Mutating a minibinder against Photobacterium FimT

The surface this minibinder covers on FimT, a type IV fimbrial biogenesis protein from Photobacterium, is mostly one face of a helix, along with the loops beside it. Hydrophobic side chains sit there among polar and charged ones. All structures and binding effects here are model predictions, so experiments might show something different.

Target sequence: MILVGAAAPSFSKIIEENEIRRLATEIEWLLVQAKSEAVMRSNPVMVKVTNITGTPNVSSDWLIEASVSGGSTVISRVVGSQFPKLKISKRFNTDTITFDSLTGRPNFNGHFAFSSADNKIVKVMINNVTGRLYVCSKEGDYDYSKCS

Starting binder, 64 residues: PRERIERLIAHMEREFREGLLPPESRRFIEKLRRLAEKVETEDEEDNLMTIALAHLRVRRAEAQ

Here is the predicted structure of the unmutated complex.
Amino acid sequence: MILVGAAAPSFSKIIEENEIRRLATEIEWLLVQAKSEAVMRSNPVMVKVTNITGTPNVSSDWLIEASVSGGSTVISRVVGSQFPKLKISKRFNTDTITFDSLTGRPNFNGHFAFSSADNKIVKVMINNVTGRLYVCSKEGDYDYSKCS
Amino acid sequence: PRERIERLIAHMEREFREGLLPPESRRFIEKLRRLAEKVETEDEEDNLMTIALAHLRVRRAEAQ
């Protein structure tokens, strides 16, 4: 019976897709928490990236950390070592995005972009005009809407 | 108008009265009411909806 061959895609590809979906969820949630906590605490929240640049980082040694401005209180973090099959880059010029304490809006437009070895790119988009935070894919992969 | 955010805030007030949210949610809900009064656009309402739903997600888990 060929059912096993047709229903058994590579386990590596399944693991990679699960890492993609998990990373998208964790980054989006970190940004949403930063927005909500900035307003709740009446104190800006900073999202700082470490080892994420415009060039994809394949080493999994990166960090995204949300913390309260002017203090040491960490709200949330996403740790690169938990996503060993993925490479990540960003599109914003600084290593920090700040969420405003009055409106919860970020101070820059930009995105995080990530993919596995298949180069199917998923992005977490950050819009400072509308305050919208959302996940999309470059070509409509993984059942995400295409990035517009 | 502001129908969605006003309904969500009313829901949060009910959950607070029922003991489903921790004490710090009281001041947060009051802040949401003041912000909701100033909402003029759908984008502003969506922003507040995001803020409120994140609070519920975090604070319900802590109340358990």

At the start, the binder's third helix lies along the target helix from W29 to M40 and also reaches target T103 and T130 in the loops. Its second helix meets target V39, M40 and S42. Each step applies one or two mutations to the running best binder.

The first step pairs A54->L with R59->F and comes out far behind the starting design in the prediction. Both positions are in the third helix, where A54 rests against target W29, and R59 makes a salt bridge with target E37 while touching M40. The variant cannot be placed reliably, and the pair alone does not show which mutation is responsible.

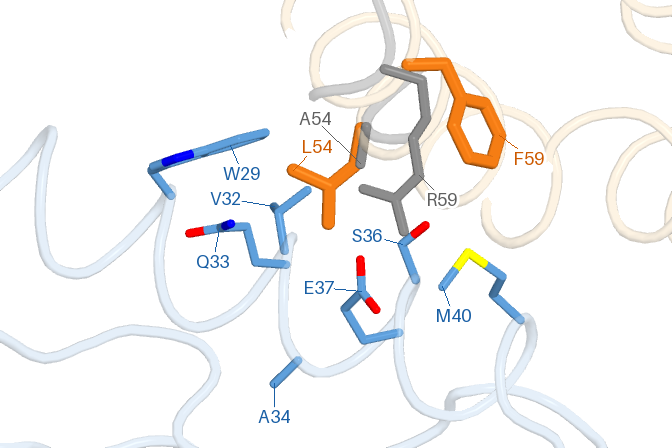
A54->L and R59->F laid onto the earlier pose near target W29, E37 and M40, with old side chains gray, new ones orange and target residues blue. The close-ups each come from a single predicted structure, whose polar contacts are dashed; some don't hold up in repeat predictions, and the text doesn't count them.

R59->F on its own is also far inferior by the score. Again there is no trustworthy pose, so this mutation does harm without any change at 54. Phenylalanine can neither pair with nor hydrogen bond to target E37, which may leave that carboxylate without a polar partner.

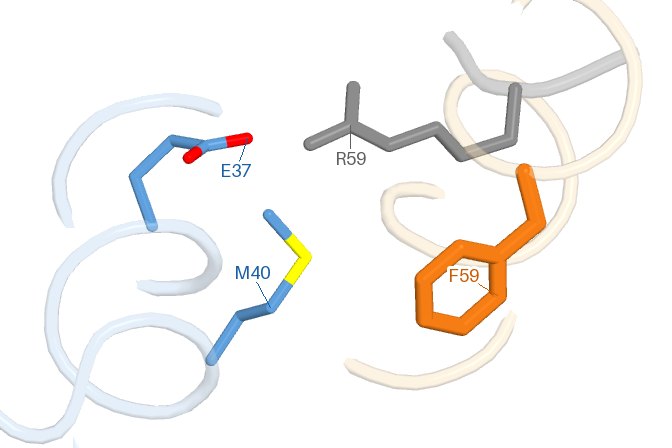
R59->F beside target E37 and M40.

Next is E44->D, which comes out ahead in the prediction. The glutamate, early in the third helix, only grazes target R105, whereas the aspartate forms a salt bridge with it. Since the charge is unchanged, the shorter side chain probably positions its carboxylate better. D44 joins the running best.

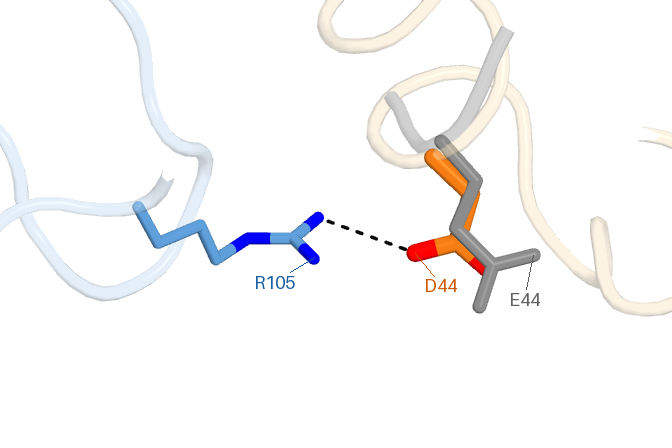
E44->D with target R105.

With R59->N, the design is inferior by the score. The salt bridge to target E37 disappears, and little contact with M40 remains. Asparagine is polar but apparently too short to reach the glutamate, so R59 stays.

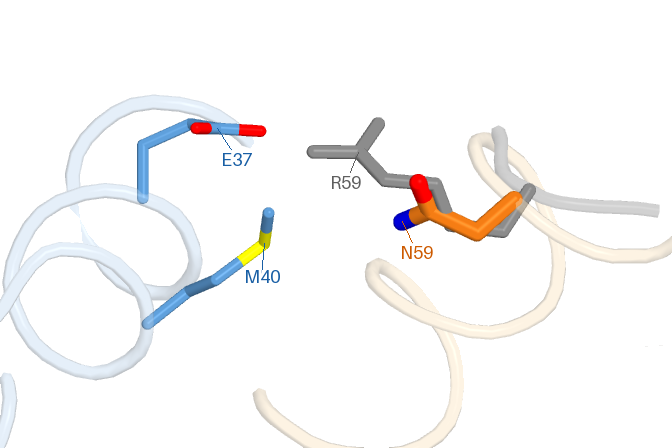
R59->N near target E37 and M40.

Combining F28->L and I51->V puts the design far behind in the prediction. F28, in the second helix, leans on target M40, while I51, in the third, nestles among target K35, S36 and V39. Both replacements are smaller and might loosen the hydrophobic packing, but the variant has no dependable pose and neither can be singled out. Both are dropped.

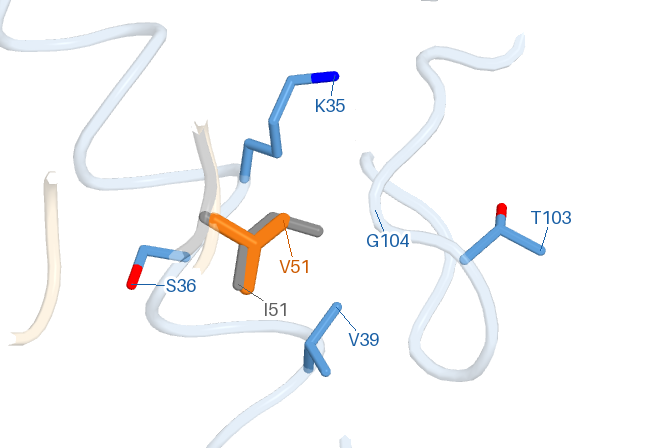
I51->V among target K35, S36, V39, T103 and G104.

D43->G proves inferior by the score and is set aside. Near the start of the third helix, the aspartate sits against target T130, which glycine hardly reaches. The cost could come from that lost contact, from a more flexible backbone, or from both.

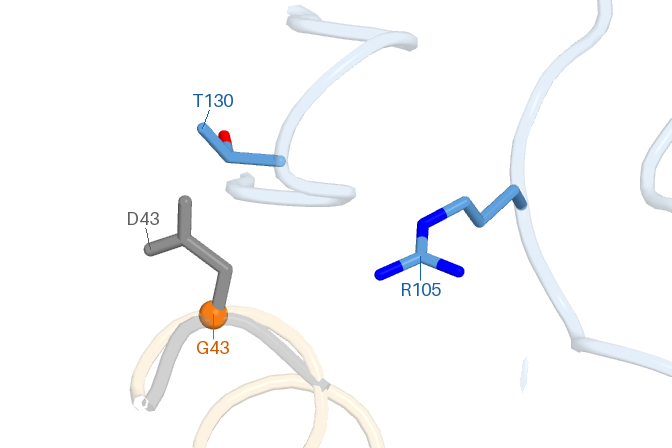
D43->G with target R105 and T130.

The step T50->G comes out far behind in the prediction. The threonine, in the middle of the third helix, fits against target V32 and K35, and without it the binder's placement becomes uncertain. Glycine removes that side chain and probably weakens the helix too. T50 is retained.

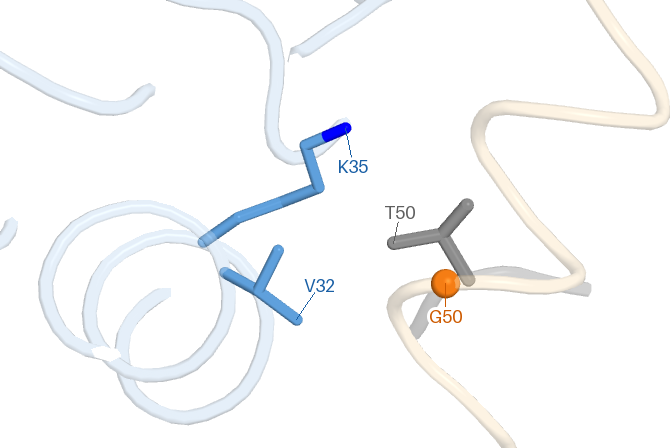
T50->G facing target V32 and K35.

L35->M, in the second helix, is far superior by the score. Leucine only brushes target V39 and L102, while methionine settles against V39 and T103. Its longer, unbranched chain seems to suit the space between the target's helix and loop. Elsewhere, binder F28 gains contact with target V39, and binder R59 leaves target M40 and lies near the like-charged R41. M35 is carried forward with D44.

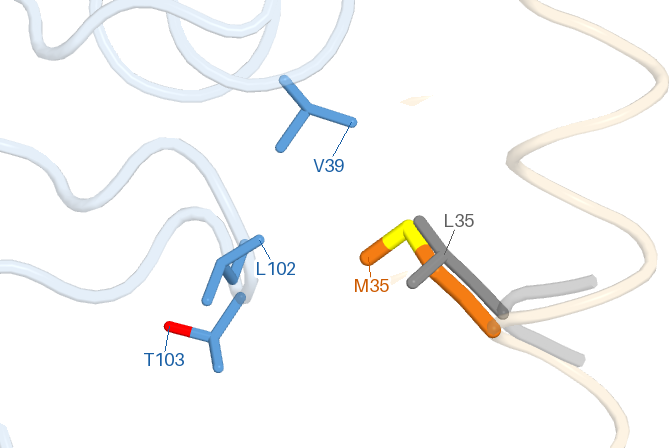
L35->M beside target V39, L102 and T103.

At the same position, M35->E comes out far behind the new running best in the prediction. The packing against target V39 and T103 gives way to a complex that cannot be modelled with confidence. Glutamate has similar reach, but burying its charge beside a valine is likely to be costly. M35 stays.

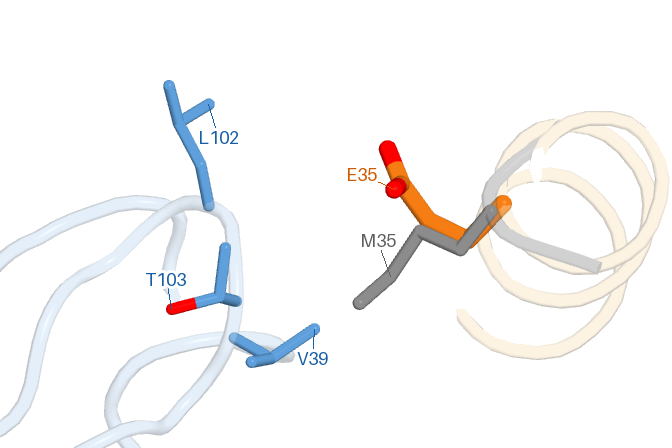
M35->E beside target V39, L102 and T103.

T50->G returns, now alongside M35, and is inferior by the score. This time there is a pose, in which glycine loses the contact with target K35 and scarcely meets V32. That supports a packing role for the threonine, which is kept, and suggests that the interface with M35 withstands its loss better.

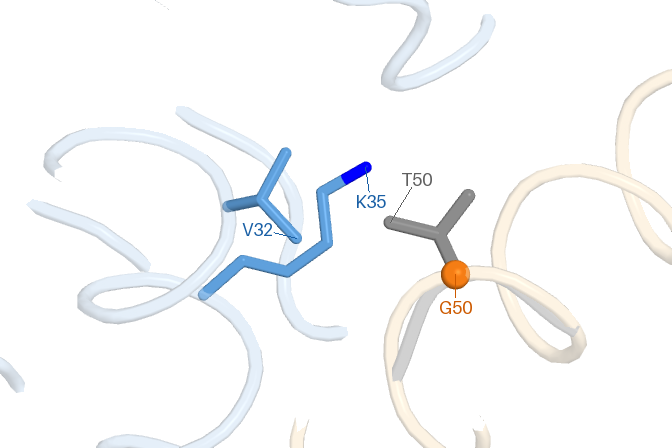
T50->G shown with target V32 and K35.

Together, L20->R and F28->M come out ahead in the prediction. Position 20 lies in a loop and makes no lasting target contact as either residue. M28 covers target V39 and M40, as F28 did. Binder K31 gains a hydrogen bond to the backbone of target M40, giving up one to the backbone of S101 and its packing against V39. Binder H55 gains a backbone hydrogen bond with target S36. A flexible methionine may let the helices settle differently, but the two mutations are not tested separately. Both enter the running best.

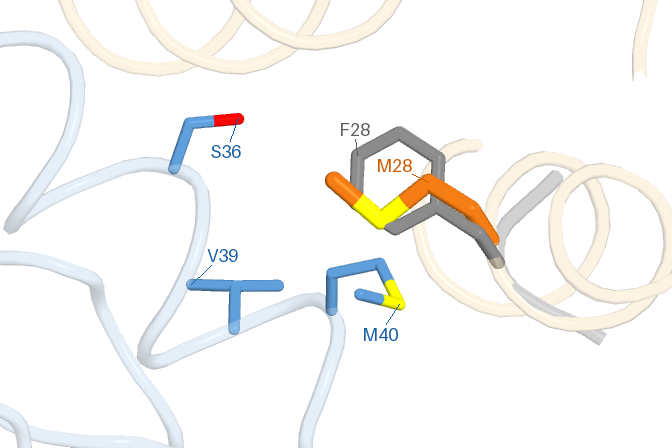
F28->M near target S36, V39 and M40.

By the score, A54->H is inferior. Alanine touches only target W29, whereas histidine also contacts V32, Q33 and S36 and hydrogen bonds to S36. Meanwhile, binder H55 loses its own bond with that serine, and binder R59 moves from target R41 back to M40. The larger ring may shift the helix out of a better fit, so extra contacts need not mean an improvement. A54 remains.

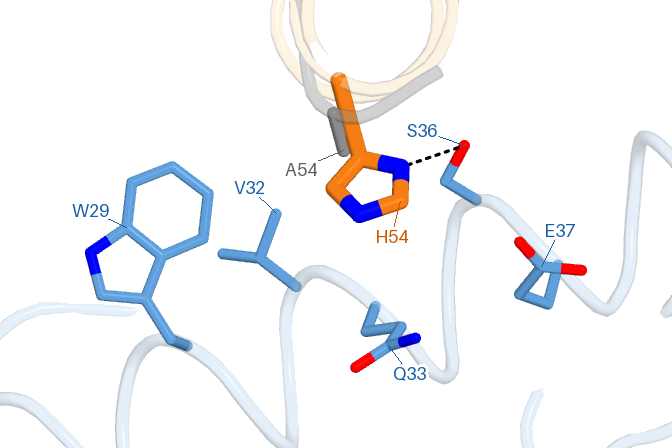
A54->H with target W29, V32, Q33, S36 and E37.

One helical turn farther on, V58->H comes out behind in the prediction. Valine lies against target W29, and histidine trades that for a hydrogen bond to target Q33. A bond that must compete with water is plausibly worth less than covering the tryptophan ring. V58 is kept.

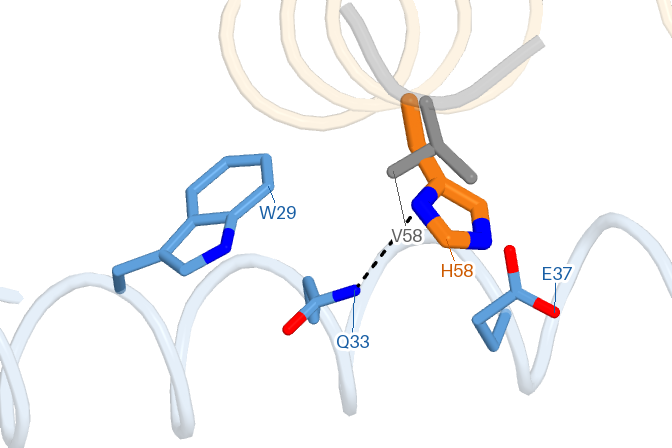
V58->H near target W29, Q33 and E37.

The pair K31->W and D44->Y is far inferior by the score. K31 hydrogen bonds to target S42 and the backbone of V39 and M40. Tryptophan instead lies against target V39, L102 and T103 and bonds to the L102 backbone. Y44 loses the salt bridge to target R105 and finds no stable replacement. Binder R27 picks up a bond to target S42, but binder M35 and N47 lose their contacts with target T103, and binder T50 loses target K35. Removing two polar anchors probably unsettles the interface, though each mutation's share is unknown. Neither is kept.

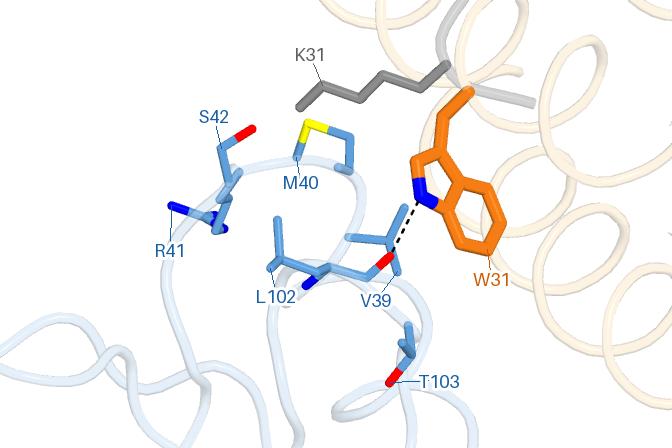
K31->W among target V39, M40, S42, L102 and T103.

M35->Y leaves the design behind in the prediction. Tyrosine contacts target L102 and hydrogen bonds to its backbone, but abandons V39 and T103. The rigid ring seems unable to fit where the flexible methionine does, and the running best is unchanged.

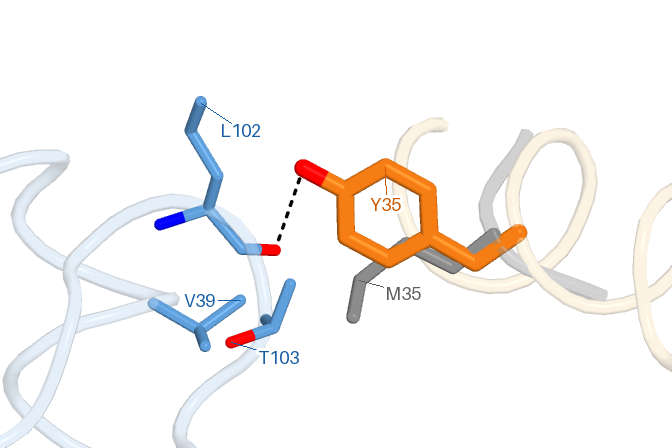
M35->Y beside target V39, L102 and T103.

I51->V with R59->Y comes out about level in the prediction. Valine preserves the contacts with target K35, S36 and V39, including the backbone hydrogen bond with S36. Tyrosine replaces the salt bridge to target E37 with a hydrogen bond, rests against E37 and M40, and removes a positive charge near R41. Binder V58 also gains contact with target Q33. The hydroxyl may explain why tyrosine is tolerated where phenylalanine was not, but the background has changed, and the two mutations could offset each other. Neither is adopted.

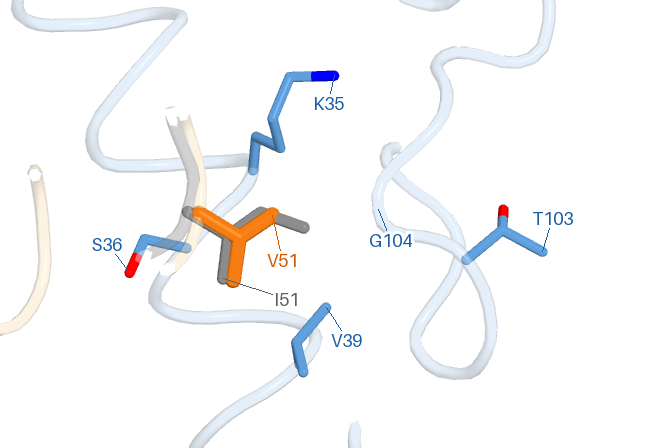
I51->V with target K35, S36, V39, T103 and G104.

The overall best carries L20->R, F28->M, L35->M and E44->D. It is far superior to the start by the score, and its interface is predicted with confidence.

Final binder: PRERIERLIAHMEREFREGRLPPESRRMIEKLRRMAEKVETEDDEDNLMTIALAHLRVRRAEAQ

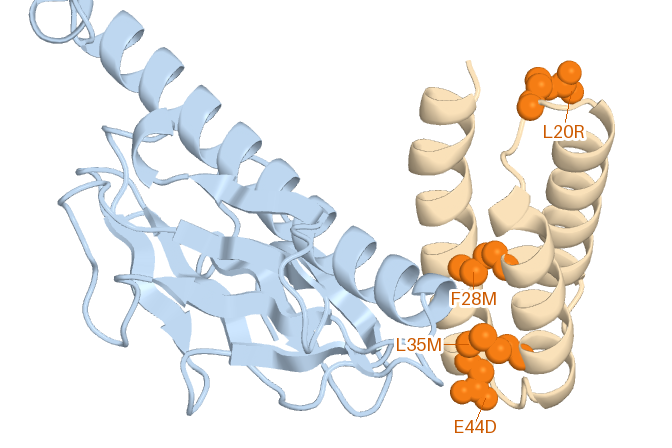
The whole final complex, with the target pale blue, the binder pale orange and side chains that differ from the start as orange spheres.

Against this face of FimT, the predictions favor closely fitted packing flanked by polar anchors. The clearest gain is a flexible, hydrophobic methionine at binder position 35, against target V39 and T103. Methionine at 28 covers target V39 and M40, though its benefit is seen only together with R20. Along the third helix, the predictions favor modest side chains: threonine at 50 against target V32 and K35, isoleucine or perhaps valine at 51, and alanine at 54 and valine at 58, which join binder R57 against target W29.

Around that packing, the favored design has aspartate at 44 for target R105, aspartate at 43 against target T130, and a long hydrogen bond donor at 59 for target E37. Binder K31 bonds to the end of the target helix and binder N47 to target K35 and T103, though neither is tested alone. The predictions argue against glycine at 43 or 50, glutamate or tyrosine at 35, histidine at 54 or 58, phenylalanine or asparagine at 59, and replacing both K31 and D44 with aromatics.